The binder covered a patch of tricin synthase, an enzyme from grasses (Poaceae), where several helices meet the loops beside them. This surface mixed aromatic and aliphatic side chains with polar and charged ones. All structures and binding effects described here were computed, and none has been tested by experiment.

Target sequence, possibly a single domain of the protein: MAEAASAAAAATTEQANGSSGGEQKTRHSEVGHKSLLKSDDLYQYILETSVYPREHECMKELREVTANHPWNLMTTSADEGQFLNLLLKLIGAKKTMEIGVYTGYSLLATALAIPDDGTILAMDINRENYELGLPSIEKAGVAHKIDFREGPALPVLDQLVEEEGNHGSFDFVFVDADKDNYLNYHERLMKLVKVGGLVGYDNTLWNGSVVLPADAPMRKYIRYYRDFVLELNKALAADHRVEICQLPVGDGITLCRRVK

Starting binder, a minibinder of 87 residues: MSKQEKAAKKLAEEYVEFGILTEEEADIIFKAAIKKTNDEDIETDEDLNEAVEEVADELEDVEELEDFSMRELRAILRVFLFKMIER

Computed backbone of the complex, before any changes:
Amino acid sequence: MAEAASAAAAATTEQANGSSGGEQKTRHSEVGHKSLLKSDDLYQYILETSVYPREHECMKELREVTANHPWNLMTTSADEGQFLNLLLKLIGAKKTMEIGVYTGYSLLATALAIPDDGTILAMDINRENYELGLPSIEKAGVAHKIDFREGPALPVLDQLVEEEGNHGSFDFVFVDADKDNYLNYHERLMKLVKVGGLVGYDNTLWNGSVVLPADAPMRKYIRYYRDFVLELNKALAADHRVEICQLPVGDGITLCRRVK
Amino acid sequence: MSKQEKAAKKLAEEYVEFGILTEEEADIIFKAAIKKTNDEDIETDEDLNEAVEEVADELEDVEELEDFSMRELRAILRVFLFKMIER
Repeated sequence: MAEAASAAAAATTEQANGSSGGEQKTRHSEVGHKSLLKSDDLYQYILETSVYPREHECMKELREVTANHPWNLMTTSADEGQFLNLLLKLIGAKKTMEIGVYTGYSLLATALAIPDDGTILAMDINRENYELGLPSIEKAGVAHKIDFREGPALPVLDQLVEEEGNHGSFDFVFVDADKDNYLNYHERLMKLVKVGGLVGYDNTLWNGSVVLPADAPMRKYIRYYRDFVLELNKALAADHRVEICQLPVGDGITLCRRVK
Repeated sequence: MSKQEKAAKKLAEEYVEFGILTEEEADIIFKAAIKKTNDEDIETDEDLNEAVEEVADELEDVEELEDFSMRELRAILRVFLFKMIER
């Protein structure tokens, strides 16, 4: 039974550190996690009742293949994949982009949601990971929607921005990659995504590290990206070009609706 | 060590290097995975699922692993157990 990584990480870090307000122990450390995001039973309830019964066969296959991969903690959770799929259908997204692919779980969720002639410009530096998930994507009949570009995303974004015809042409962009570049991506995406379109930044709660003191002990990979995530969250909240909503789904997703 | 055990040991060292696990956490998880595969024959995906749950339950109250949610612990254990049985 599993709990959302962001909620679990936040409770675990606060429990281990206990740095300030160490008065009454949090509910998470004494009887397990009491927030909705940190309860394994509540998370399992959501999966069993709302996600798994209607989950597409190829989505299930892909997450099962990913579960054996050494970096499986990086994957988009099944409930977040369902959320993305529903969101894209609701907004009628057709031309999309995904920065950061890994084995392609969120990519498959997107491909299943957009029309048959819809497109996904997908970018990742690791083609081998993408190819691990590709058989499931092909089985789902949606691989023709994907234009996969191996390599860093910034050069591709810069090239797109240089062509005026690409400005305001994307309906939706999902960003799930190197956090230290999210603001660099954001500046390009505010030209490429249409007014009224959405950008989703993944992992914006970053295992709960965003609420920890700067000197709190934390794992090396968490600390490396933490300050970049804090800067992103602050910048997005202050950016008058977007309306935002941060949701505690997965490790946190911040939706940015471009308004100008 | 067997070929599979050497591969799992190398993975444990990589997890420590990247900061996914501390050395102590890696030692505990690696030893638990070895013990499980020595004690039981894990042949099917269903066997693997059961082994992951059983080892996770055994490690639930280990103080050195308290930083992990059970979901995180199961994900890590699955990788190690899979490494021990692949090929």

In the starting model, the binder's Tyr15, Phe18 and Ile20 gathered around the target's Trp71, while its Glu25 and Phe68 met the target's Arg219. The binder's fourth helix ran from the target's Tyr43 past Leu73, Pro70 and Asn68. Each variant was made from the running best, initially this design, and compared with it.

According to the model, R78S likely diminished binding. In the binder's fourth helix, Arg78 had rested against the target's Ala67 and hydrogen-bonded to Asn68. The serine variant yielded no reliable pose, so its contacts could not be read. Serine may simply have been too short to reach these partners. The starting design remained the running best.

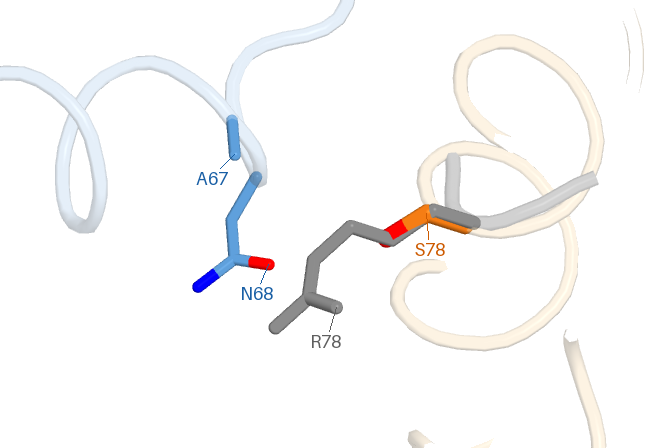
R78S is shown near the target's Ala67 and Asn68, with the old side chain gray, the new one orange and target residues blue. The close-ups each come from a single predicted structure, whose polar contacts are dashed; only those that persist from model to model count as bonds in the text.

For I20M, the model expected binding to rise. Like isoleucine, methionine at this binder loop position lay against the target's Trp71 and Tyr221 and made a backbone hydrogen bond to Arg219. The pose shifted, however, bringing the binder's Tyr15 against the target's Pro70 and its Phe18 against Tyr221. A flexible, unbranched side chain may have let the neighboring rings settle more closely. This variant became the running best.

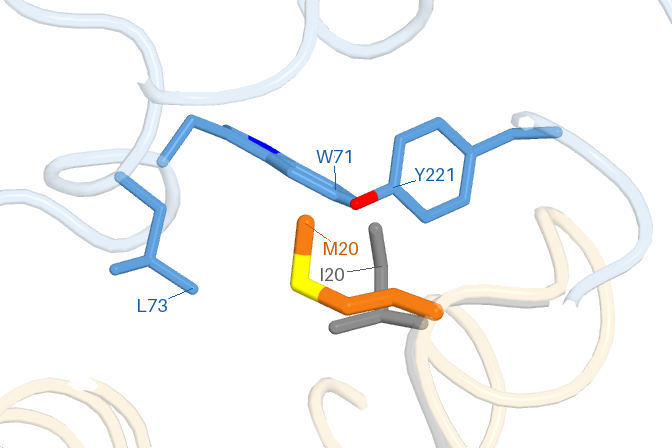
I20M is shown with the target's Trp71, Leu73 and Tyr221.

With V79S, the complex was predicted to form about as readily as before. Serine kept the contact that valine had made from the fourth helix to the target's Pro70. As the pose moved, the binder's Leu11 reached the target's Trp71 while its Tyr15 stopped packing against Pro70, an exchange that may have evened out. The change was not kept.

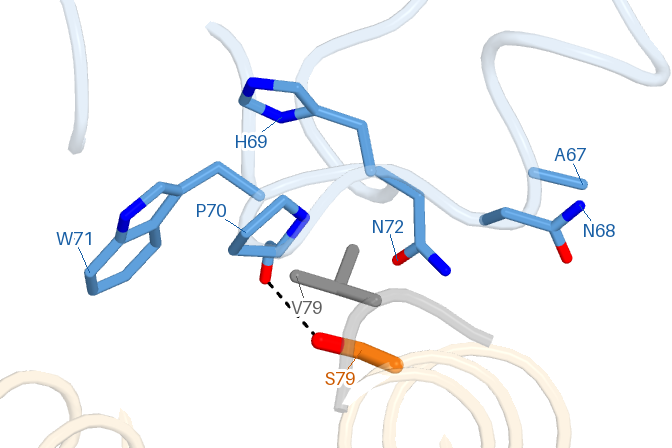
V79S is shown beside the target's stretch from Ala67 to Asn72.

Introduced together into the fourth helix, R71F/R78H improved the predicted affinity. The binder's Arg71 had formed a salt bridge with the target's Asp40 and leaned on Tyr43. Phenylalanine gave up the bridge but lay across Asp40, Tyr43, Gln44 and Leu47, a helical face offering nonpolar surface to a ring. His78 preserved the contact with the target's Ala67 and the hydrogen bond to Asn68, and also packed against Asn68, consistent with position 78 needing more reach than serine had.

Elsewhere, the binder's Glu17 regained a backbone hydrogen bond to the target's Lys220, and its Asp67 formed a salt bridge with Arg219. Neither change was tried alone, so the credit belonged to the pair, and both entered the running best.

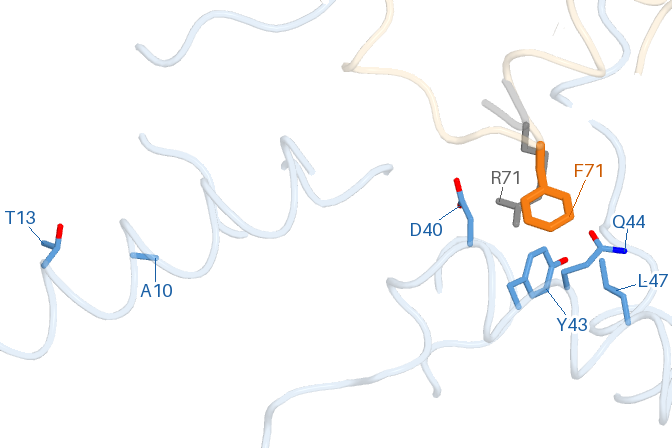
R71F is shown with target residues including Asp40, Tyr43, Gln44 and Leu47.

The model suggested that F82Y had little effect on binding. Either ring, farther along the fourth helix, rested on the target's Asn68. The added hydroxyl found no new partner, which suggested that the shared ring did the work. The running best kept Phe82.

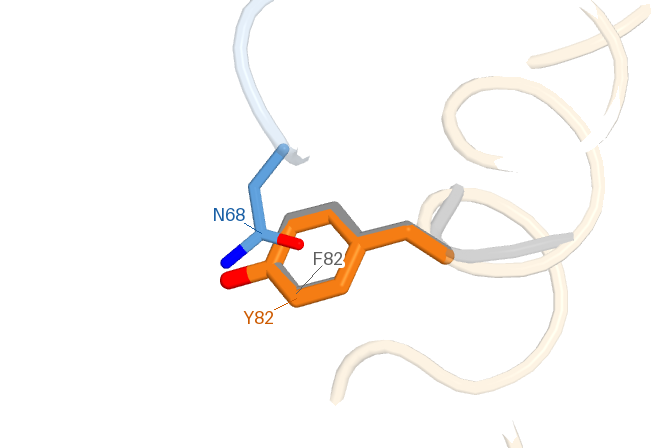
F82Y is shown by the target's Asn68, with the old binder laid onto the new pose.

For G19Y, predicted binding fell sharply. Gly19 sat in the binder loop following the first helix, only grazing the target's Arg219, Lys220 and Tyr221. With tyrosine there, the model could not place the binder with confidence. Glycine takes little room and permits backbone angles that other residues resist, so a side chain may have crowded the interface or strained the turn. The change was discarded.

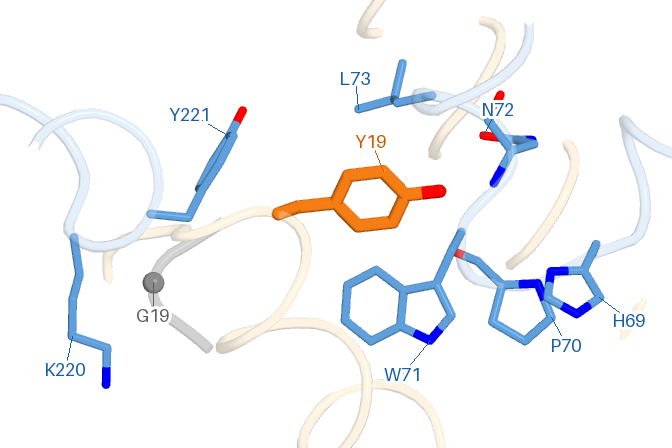
G19Y is shown laid onto the earlier design's pose, near target residues including Trp71, Lys220 and Tyr221.

Once the binder carried L11I, the complex was expected to form more readily. Both leucine and isoleucine reached from the first helix to the target's Pro70, whose ring suits a nonpolar partner. The pose shifted, but the contacts did not explain the gain. Branching nearer the backbone may have given a better fit. Ile11 was carried into the running best.

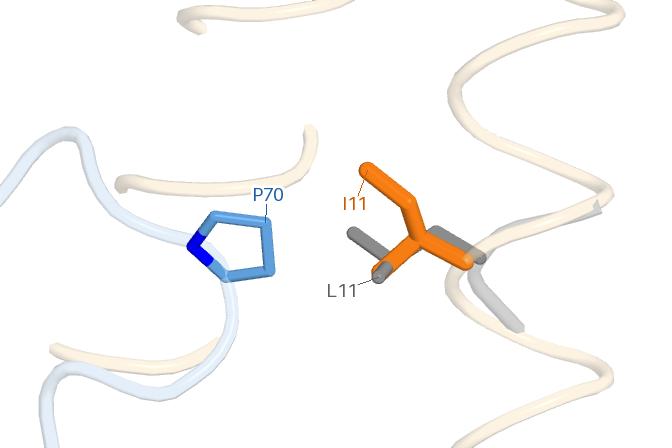
L11I is shown against the target's Pro70, with the old binder laid onto the new pose.

Placed in the fourth helix, E72S compromised the computed affinity. The binder's Glu72 had packed against the target's Leu73, as the carbon stem of a glutamate can, whereas serine scarcely reached it. The pose moved, and the salt bridge from the binder's Asp67 to the target's Arg219 broke. Glu72 may therefore have helped seat this end of the helix, and it was retained.

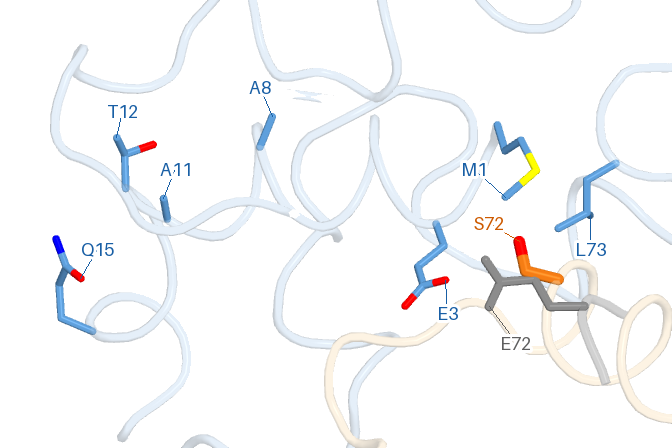
E72S is shown with the target's Leu73 and residues near its N-terminus, including Ala8, Thr12 and Gln15.

Judging from the model, I34L likely left binding about the same. This position in the binder's second helix had no lasting contact with the target before or after. Although the pose shifted, exchanging similar nonpolar residues away from the interface seemed to matter little. The running best was unchanged.

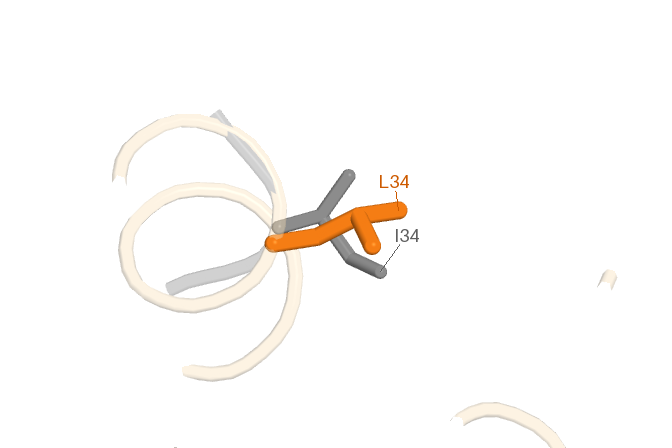
I34L is shown with no target residue close enough to be drawn.

For G19E, the model expected binding to fall. Where the binder's glycine had only brushed the target, glutamate packed against Lys220 and formed a salt bridge with it, in a shifted pose. An attractive new contact thus did not ensure a better design. Together with the tyrosine result, this suggested that the loop depended on glycine's small size or backbone freedom. Gly19 stayed.

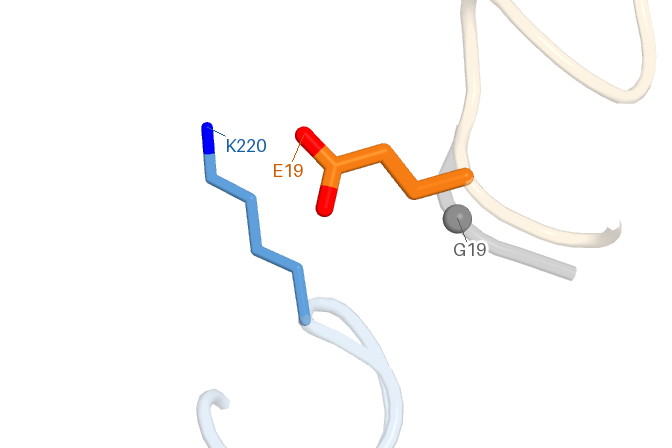
G19E is shown next to the target's Lys220.

With E72P, the complex was predicted to form far less readily. Proline hardly met the target's Leu73, on which glutamate had rested. In the altered pose, the binder's Met70 lost its backbone hydrogen bond to the target's Asp40, and both Met70 and Phe71 stopped packing against that residue. Proline restricts the backbone and lacks an amide hydrogen, so it may have distorted the beginning of the fourth helix. It was not adopted.

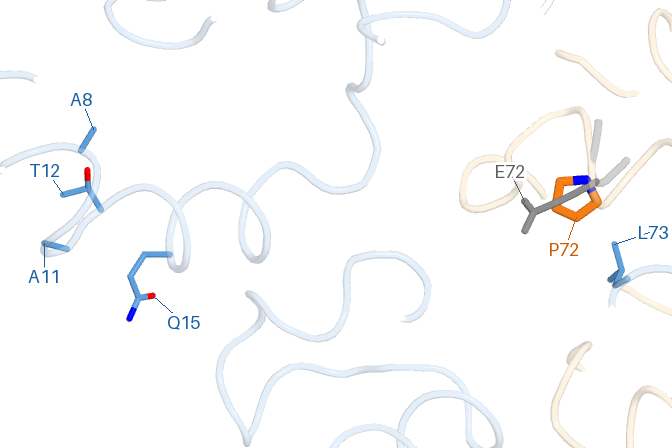
E72P is shown with the target's Ala8, Ala11, Thr12, Gln15 and Leu73.

Introduced into the binder, E72W lowered the modeled affinity. Tryptophan kept glutamate's contact with the target's Leu73 and extended to Arg219 and Tyr221. Yet the pose moved, the binder's Ile76 came off Leu73, and its Asp67 lost the salt bridge to Arg219. The bulky ring apparently gained contacts at its neighbors' expense. Like serine and proline, it also removed a negative charge, another possible cost. The running best kept Glu72.

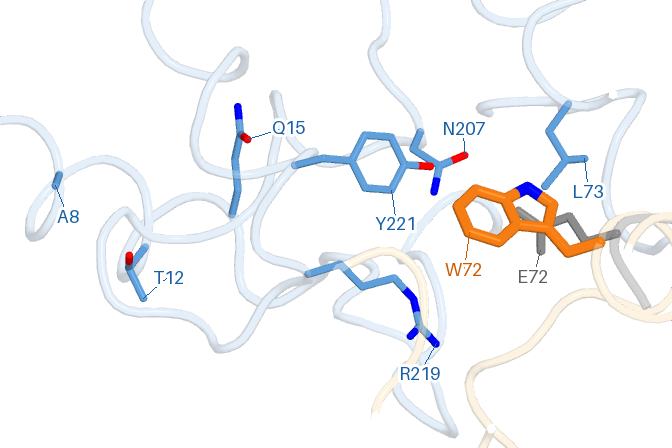
E72W is shown with target residues including Leu73, Asn207, Arg219 and Tyr221.

From what the model said, F18L likely weakened binding. Leucine in the first helix still touched the target's Trp71, as phenylalanine had, but the pose changed and the binder's Met20 lost a contact with the target's Leu73. A broad, flat ring probably supported the cluster around the tryptophan better than a smaller aliphatic group. Phe18 was retained.

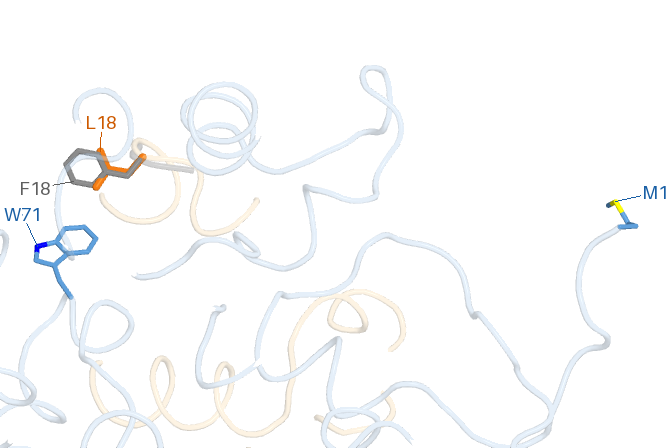
F18L is shown with the target's Met1 and Trp71.

For E66D, the model expected binding to hold. Neither acid made steady contact with the target from this binder loop. The binder's Phe18 picked up the target's Ala5, while its His78 ceased packing against Asn68, with no clear net effect. The change was left out.

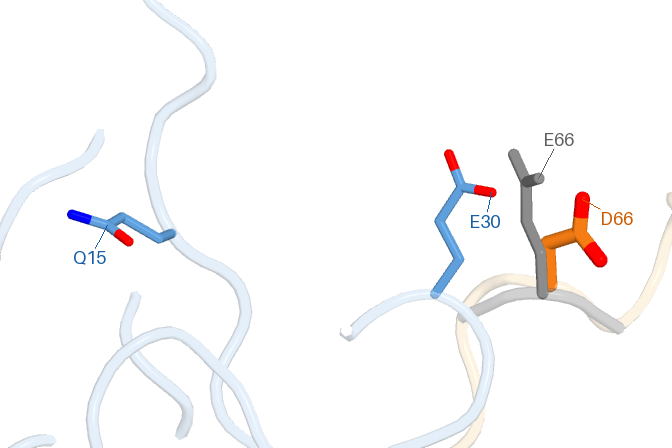
E66D is shown with the target's Gln15 and Glu30.

When the binder underwent F82Q, the complex was predicted to form less readily. Glutamine still lay against the target's Asn68, so the contacts alone did not account for the loss. Since tyrosine had been tolerated, a rigid aromatic face probably suited this spot better than a flexible polar chain. Phe82 stayed.

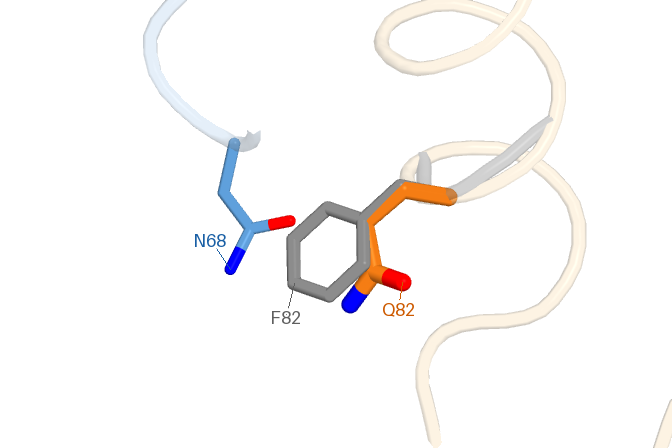
F82Q is shown by the target's Asn68, with the old binder laid onto the new pose.

Introduced together, F68W/E72D roughly conserved the predicted affinity. In the binder's loop, Trp68 rested on the target's Arg219 as phenylalanine had, and in the fourth helix Asp72 maintained the contact with Leu73. The pose shifted, and the binder's His78 stopped packing against the target's Asn68. Keeping a ring and an acid may have explained the tolerance, though opposing effects could have canceled. Neither change was carried forward.

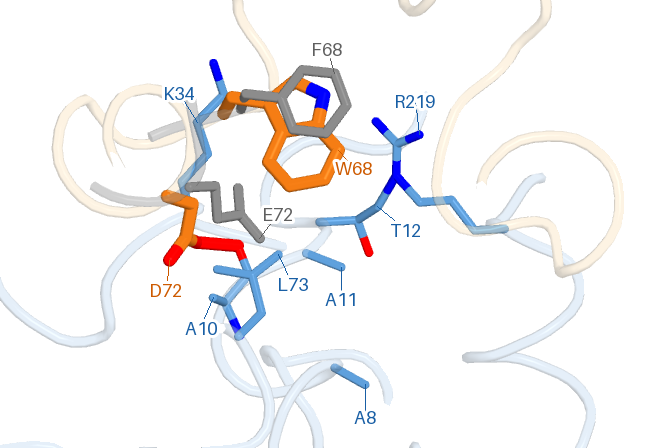
F68W/E72D is shown with target residues including Lys34, Leu73 and Arg219.

The best design overall carried L11I/I20M/R71F/R78H. Its predicted binding was far better than that of the starting binder, and its interface was modeled with confidence.

Final binder: MSKQEKAAKKIAEEYVEFGMLTEEEADIIFKAAIKKTNDEDIETDEDLNEAVEEVADELEDVEELEDFSMFELRAILHVFLFKMIER

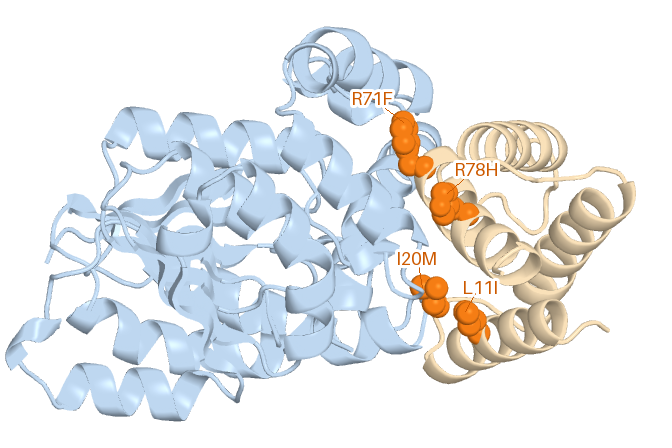
The whole final complex is shown with the target pale blue, the binder pale orange and the side chains that differ from the start as orange spheres.

Against this target, the predictions favored nonpolar cover for the Pro70 and Trp71 loop, supplied by the binder's Ile11, Tyr15, Phe18 and flexible Met20, with Tyr15 also hydrogen-bonding to the Pro70 backbone. Around the target's Arg219, the favored design placed the acids Glu25 and Asp67 and a ring at position 68. Along the binder's fourth helix, the predictions preferred Phe71 and His78 as a pair, the first on the target's face from Asp40 to Leu47 and the second hydrogen-bonded to Asn68. They also favored an aromatic residue at binder position 82 and an acid at 72, which joined Ala75 and Ile76 against the target's Leu73.

Binder positions 34, 66 and 79 tolerated the changes tried. The predictions argued against replacing Gly19, putting serine at 78, removing the ring at 18 or 82, and placing serine, tryptophan or especially proline at 72. They favored a new contact only when the surrounding fit could accommodate it.